The target is ribosome-binding factor A from Actinomycetota, a bacterial protein that helps the small ribosomal subunit mature. The site spans strands, their neighbouring loops and several helices, and it mixes hydrophobic side chains with polar and charged groups.

Target sequence: MPQGPRTERVGEGLREILAEAIHKLKDPRIGFVTITGVKVSRDLRVAWVSFTAFGDEAAKAGSRAALRSATPHLRHELGRQIRLKVVPELRFEEDDTLATGERIDRIIDRLHHEEGASHDA

The starting design is a 76-residue minibinder: SEELIRQVIETMAAAMMLYKEQIRKGNIPAVIALYKALKALYKIADDFANGNEVDPAEIRRVLKESREVIAKVKAQ

Predicted complex (target, then binder):
Amino acid sequence: MPQGPRTERVGEGLREILAEAIHKLKDPRIGFVTITGVKVSRDLRVAWVSFTAFGDEAAKAGSRAALRSATPHLRHELGRQIRLKVVPELRFEEDDTLATGERIDRIIDRLHHEEGASHDA
Amino acid sequence: SEELIRQVIETMAAAMMLYKEQIRKGNIPAVIALYKALKALYKIADDFANGNEVDPAEIRRVLKESREVIAKVKAQ
Repeated sequence: MPQGPRTERVGEGLREILAEAIHKLKDPRIGFVTITGVKVSRDLRVAWVSFTAFGDEAAKAGSRAALRSATPHLRHELGRQIRLKVVPELRFEEDDTLATGERIDRIIDRLHHEEGASHDA
Repeated sequence: SEELIRQVIETMAAAMMLYKEQIRKGNIPAVIALYKALKALYKIADDFANGNEVDPAEIRRVLKESREVIAKVKAQ
């Protein structure tokens, strides 16, 4: 989803607030997670929050469940701090880029093909 | 320690954001360097999350190397 300079600035502000709020969650299912990006809709009503979770599959499932359960609380905390006219709805997306080694190898191979054919163009 | 792990998580977040940017730019050397740093950071965080001991000296080494990669890419 493409973003403009204003939505990028808003997204970065949201990321900082959400990272701190998630760190303070008391749900025992929450493991180690990191927010890898926040994209906001043009009207600022929706925020897509990308995160990476760590641990075995059980730990990752716990973190996903904890974030899903905490979404209303996290949105409330966001509203206390951002002072926008409307607090965006939060939609968490898992970022599994690092868990898929095959994916990066494929990206590297594709970029090498394109480097030879189109880099200068 | 928990402080070192917190630094790992913070460094990984910064590296991941930069990694995604370099993919969009098609900057292959930066993508490769950042991916390697991210894998090392991820392994430390994952080991810690699984209850495995992680040598603090190893954590400090990976943090230093990852921060150098981030700085080098940002200087481009």

In this design, binder helix 1 runs past target H23, F32, T34 and T36, while binder helix 2 extends from target L111 and I108 toward L98 and F54. All structures and effects described here are computed, and none has been confirmed by experiment. Each candidate is made from the running best and compared with it, beginning with the starting design.

The first candidate combines Y19F in helix 1 with Y35S in helix 2, and predicted affinity stays about the same. Both tyrosines rest against target I104, and binder Y19 also meets target T97; their replacements only graze these residues. New packing elsewhere, including binder K39 against target I104, may compensate. Neither edit is kept.

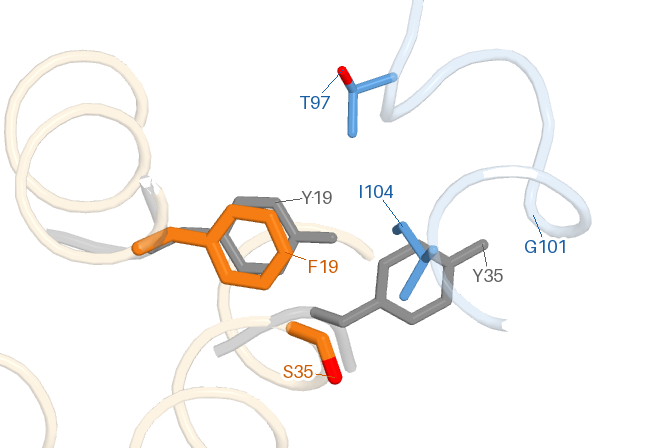
Y35S and Y19F near target T97, G101 and I104, with old side chains in gray, new ones in orange and target residues in blue. In every panel, a dashed line is a polar contact in that particular model; the text counts only contacts that most of the models share.

Pairing K20H in helix 1 with I28V in helix 2 leaves computed binding essentially unchanged. Histidine gives up the lysine's salt bridge to target D95, and the shorter valine holds target L111 but no longer reaches H112 or E115. Binder Y35 gains a hydrogen bond to the backbone of target E102, which may help offset the losses. The starting design stays.

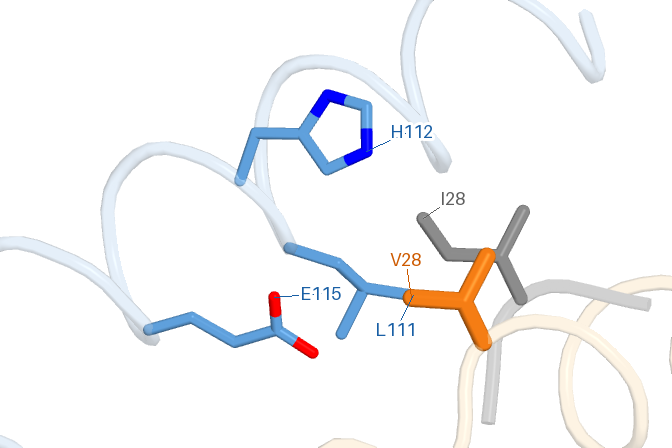
I28V beside target L111, H112 and E115.

Y35K, tried alone, performs on a par with the running best in silico and is not adopted. The tyrosine's contact with target I104 gives way to lysine packing against target L98 and E102, with a salt bridge to D105. A long, charged side chain can apparently substitute for a ring where acidic partners lie nearby.

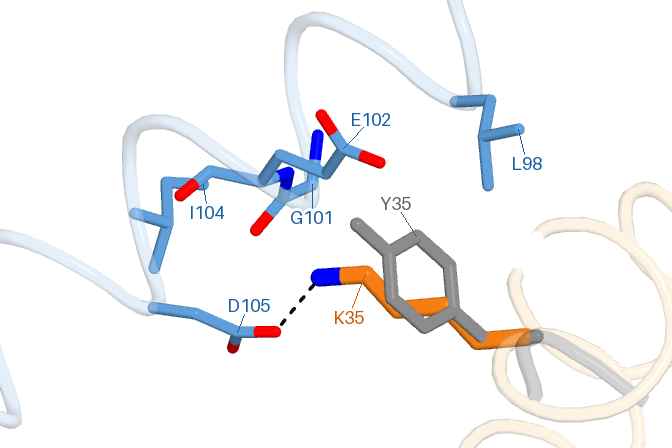
Y35K among target L98, E102, I104 and D105.

Together, A13K in helix 1 and F48S in helix 2 are predicted to impair binding. Beforehand, the alanine sits just at the edge of target T34 and I35, and the phenylalanine lies against target F32. The edited binder cannot be placed reliably, so crowding by lysine and loss of aromatic packing are only possible explanations. Both edits are dropped.

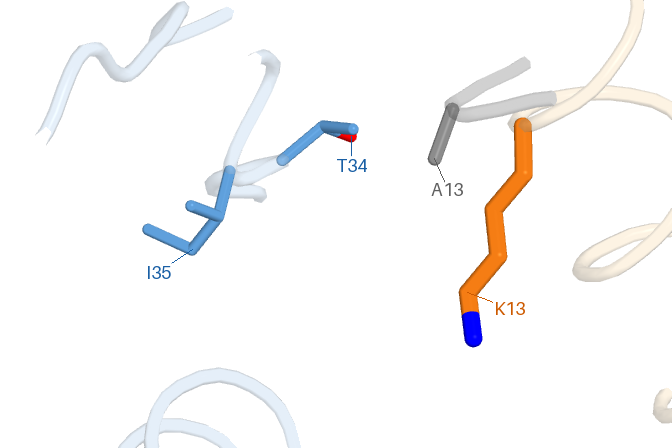
A13K next to target T34 and I35.

With K20N and the helix 2 edit D46E, predicted affinity holds steady, and the running best stands. Asparagine loses the salt bridge to target D95, while glutamate loses the aspartate's hydrogen bond to the backbone of target G55. A new hydrogen bond from binder K39 to the backbone of target L98 may make up some of the difference.

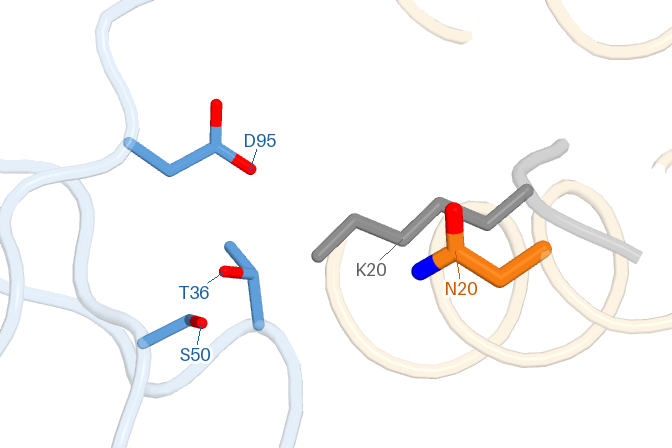
K20N near target T36, S50 and D95.

D47N, in helix 2, has no appreciable effect on computed binding and is left aside. Neither aspartate nor asparagine makes a lasting contact with the target, which probably explains why removing this charge matters so little.

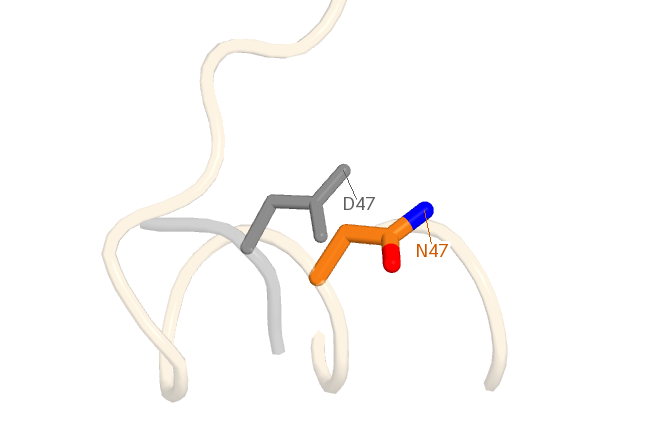
D47N, with no target residue close enough to be drawn.

The helix 2 edit A49V is expected to reduce affinity. Alanine nestles against target F32 and F54, whereas the valine candidate yields no dependable bound arrangement. The likely reading is that the space beside these rings fits a methyl group but not a branched side chain, so alanine stays.

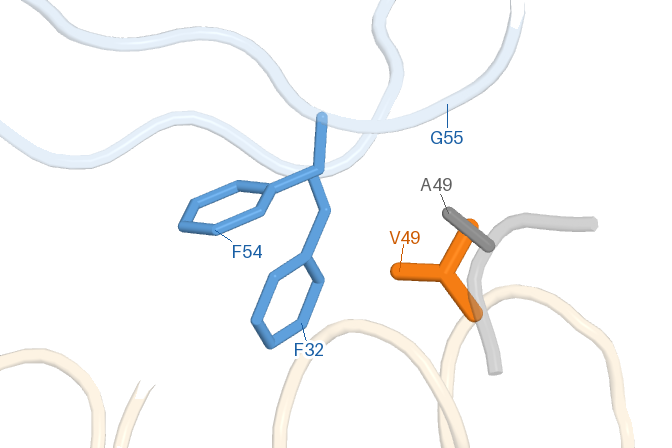
A49V beside target F32, F54 and G55.

A candidate carrying M16L in helix 1 along with Y35V underperforms in silico and is discarded. Methionine had touched target T36 and L98, and tyrosine target I104; the new contacts are unknown because the binder's placement is uncertain. Since position 35 accepted other replacements, suspicion falls on trading flexible methionine for branched leucine, though valine's poor fit to helices could also contribute.

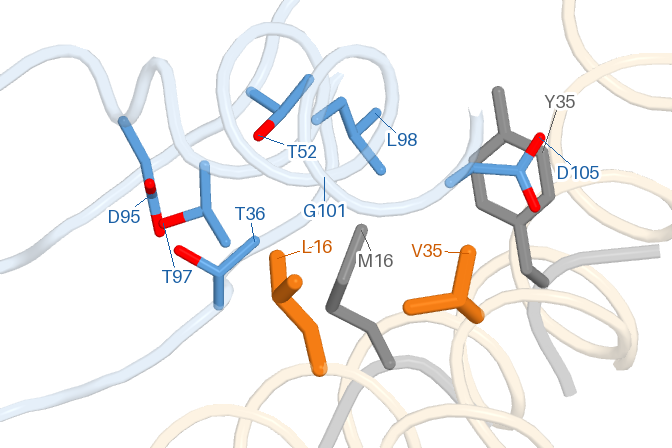
M16L and Y35V near target T36, T52, L98 and D105.

Computed binding goes down when helix 2 receives L38Y and D46Y. The original leucine contacts target L98, and the aspartate hydrogen-bonds to the backbone of target G55. Bulky rings might overfill these spots, but without a trustworthy model of the complex neither edit can be singled out. The pair is rejected.

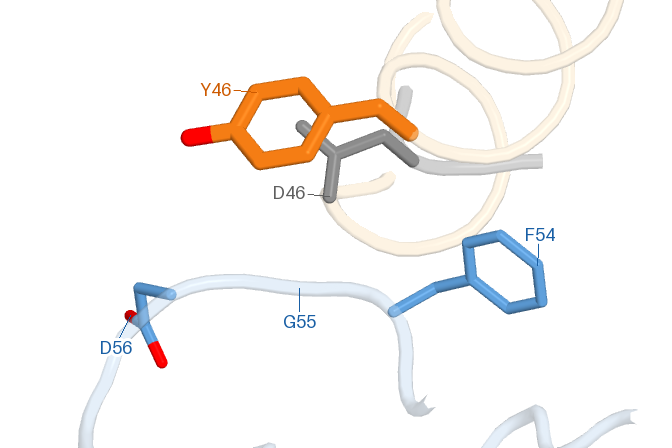
D46Y by target F54, G55 and D56.

For K20L with the helix 2 edit Y42V, predicted affinity decreases, leaving the starting design in place. Leucine cannot form the salt bridge to target D95, and valine lacks the ring that covered target F54 and L98. Either loss could matter, and no convincing bound structure emerges to separate them.

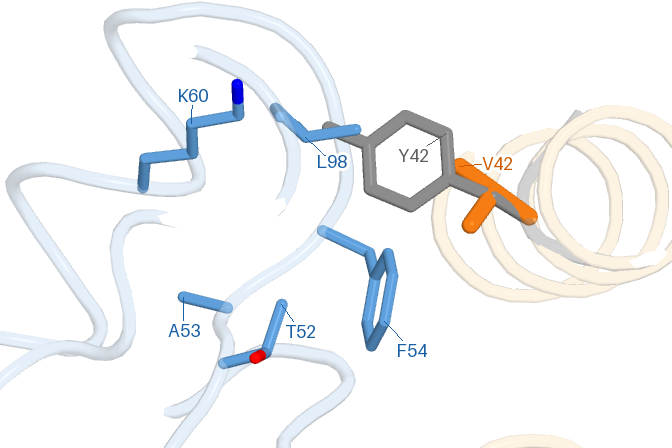
Y42V near target T52, F54 and L98.

I5R and R6Y, neighbours in helix 1, are predicted to improve binding greatly. Arginine at position 5 keeps the isoleucine's contact with target F32, and tyrosine at position 6 lies against target H23 without the former hydrogen bond. Elsewhere, binder E10 gains a salt bridge to target R15, and binder M17 reaches target T36. The helix may be seating better as a whole, although the credit cannot be divided between the edits. This candidate becomes the running best.

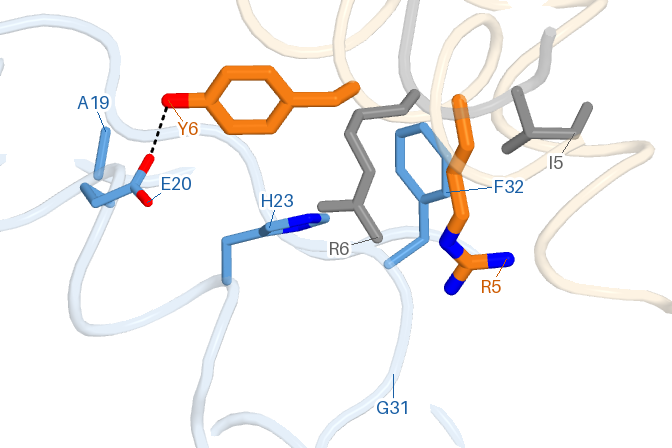
R6Y and I5R with target E20, H23, G31 and F32.

Adding M12F in helix 1 makes computed binding go up, and the edit is carried forward. Methionine had contacted target F32, T34 and F54. Phenylalanine lets go of target F32, retains T34 and F54, and extends to T36, T52 and L98. Threonines carry methyl groups as well as hydroxyls, so this strand surface plausibly suits a flat hydrophobic ring.

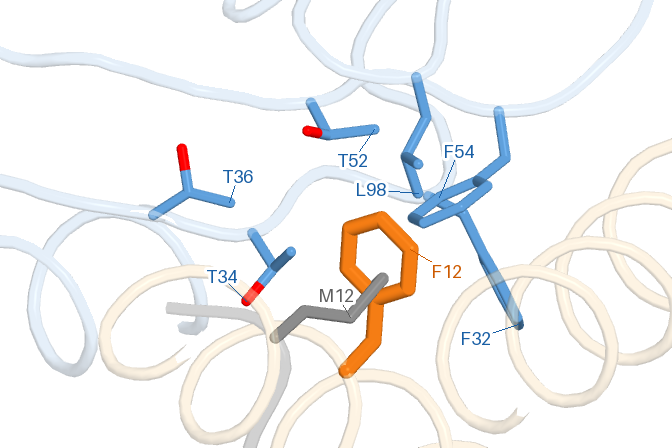
M12F among target F32, T34, T36, T52, F54 and L98.

F12W enlarges that ring and underperforms the running best in silico. Tryptophan still meets target T34, T36, T52 and F54 but loses L98, while binder E10 gains a hydrogen bond to target T34. Taken with methionine, this suggests that shape matters more than sheer bulk at position 12. Phenylalanine is retained.

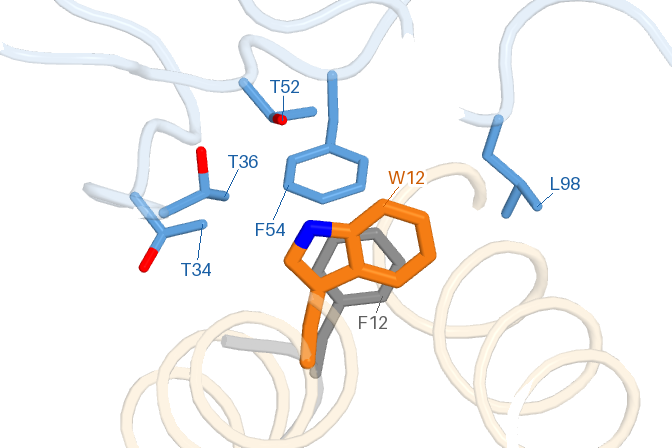
F12W against target T34, T36, T52, F54 and L98.

Combining R5Y and I9T in helix 1 leaves predicted affinity about level. Tyrosine only brushes target F32, where arginine had packed. Threonine also loses target F32, but keeps the isoleucine's contacts with target T34 and F54, including a hydrogen bond from its own backbone to T34. These retained contacts may be enough to hold the helix in place. Neither edit advances.

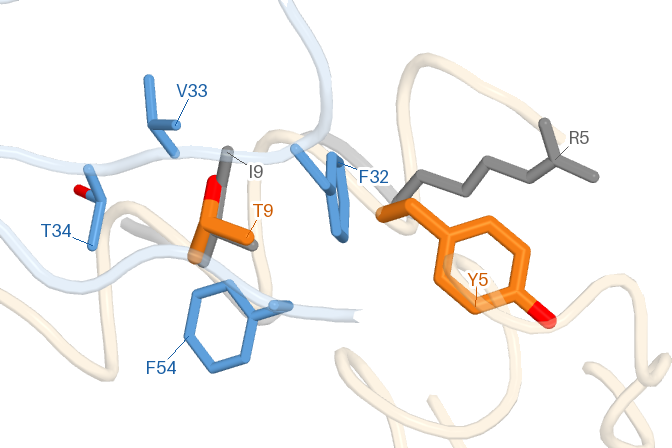
I9T and R5Y near target F32, V33, T34 and F54.

The helix 2 pair I28Y and F48Y makes little difference to computed binding and is not kept. Tyrosine at position 28 loses the isoleucine's contact with target L111, while tyrosine at 48 leans on target F32 as phenylalanine did. The L111 contact thus seems dispensable here, and position 48 appears to accept either ring.

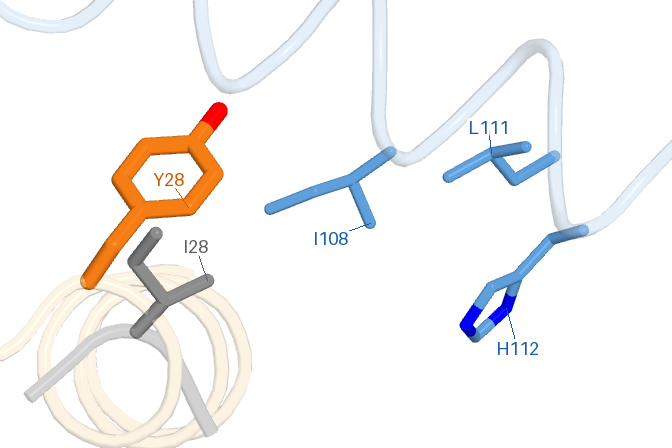
I28Y beside target I108, L111 and H112.

K20T on its own is expected to reduce affinity sharply, so lysine stays. In the running best, lysine forms a salt bridge with target D95 and a hydrogen bond to the backbone of target T36; threonine makes no sustained contact. Yet histidine and asparagine lost the salt bridge without a net cost in earlier paired edits. The present design may depend more on lysine, or branched threonine may also strain the helix.

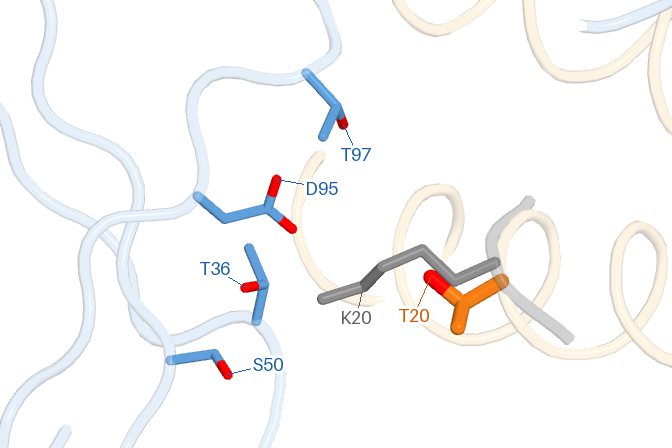
K20T near target T36, S50, D95 and T97.

With I9S and Y42Q, predicted affinity increases, and both edits enter the running best. Serine stays against target F32 and hydrogen-bonds to T34, while glutamine preserves the tyrosine's contact with target F54. Binder R5 gains a hydrogen bond to the backbone of target G31 and binder V8 meets target F32, although binder K20 loses its bond to target T36. Smaller side chains may let the helices settle closer, but neither edit is tested alone.

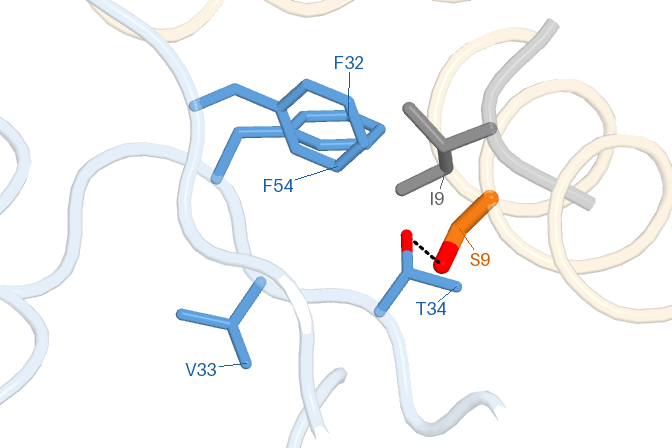
I9S beside target F32, V33, T34 and F54.

Y6S and V8Y, both in helix 1, are predicted to impair binding severely. Serine abandons the tyrosine's packing against target E20 and H23. The new ring at position 8 reaches target F54 as well as F32, but binder R5 loses its bond to target G31, and binder S9 loses its hold on target F32 and T34. A missing anchor, a ring that displaces the helix, or both could be responsible. The edits are dropped.

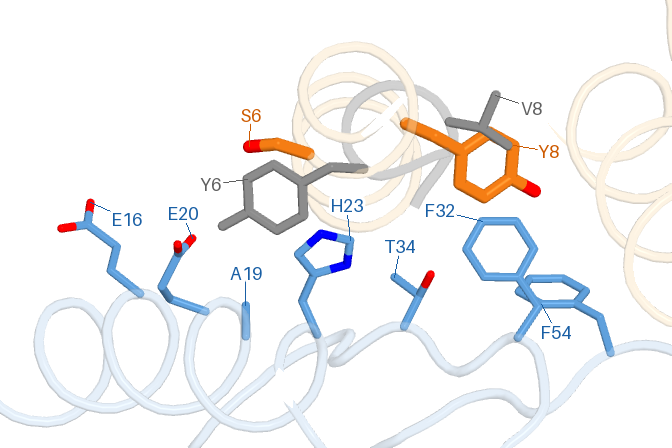
V8Y and Y6S with target E20, H23, F32, T34 and F54.

The best design overall carries I5R, R6Y, I9S, M12F and Y42Q. It far outperforms the starting design in silico, and its interface is predicted with confidence.

Final sequence: SEELRYQVSETFAAAMMLYKEQIRKGNIPAVIALYKALKALQKIADDFANGNEVDPAEIRRVLKESREVIAKVKAQ

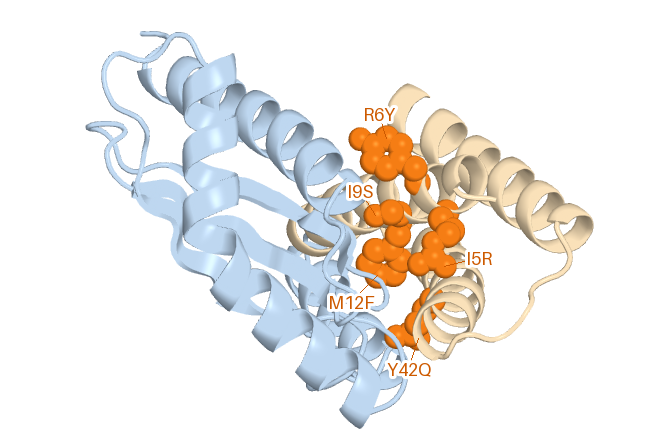
The whole final complex, with the target in pale blue, the binder in pale orange and side chains that differ from the start as orange spheres.

Against this target, the predictions favor a binder that closely covers target F32, F54, L98 and the threonines of the strands. The clearest single-edit evidence supports phenylalanine at binder position 12, a small alanine at 49 and, in the improved design, lysine at 20 facing target D95. Paired edits support arginine at 5 with tyrosine at 6, beside target F32 and H23, and serine at 9 with glutamine at 42, beside target T34 and F54. More tentatively, they favor keeping methionine at 16, leucine at 38 and an aromatic ring at 48.

Binder positions 19, 28 and 47 appear more forgiving, as does 35 for serine or lysine. The predictions argue against tryptophan at 12, threonine at 20 and valine at 49, and they suggest caution about adding bulk at 8, 13, 38 or 46 or removing the ring at 6. A larger side chain seems to help only where the target surface has room for its shape.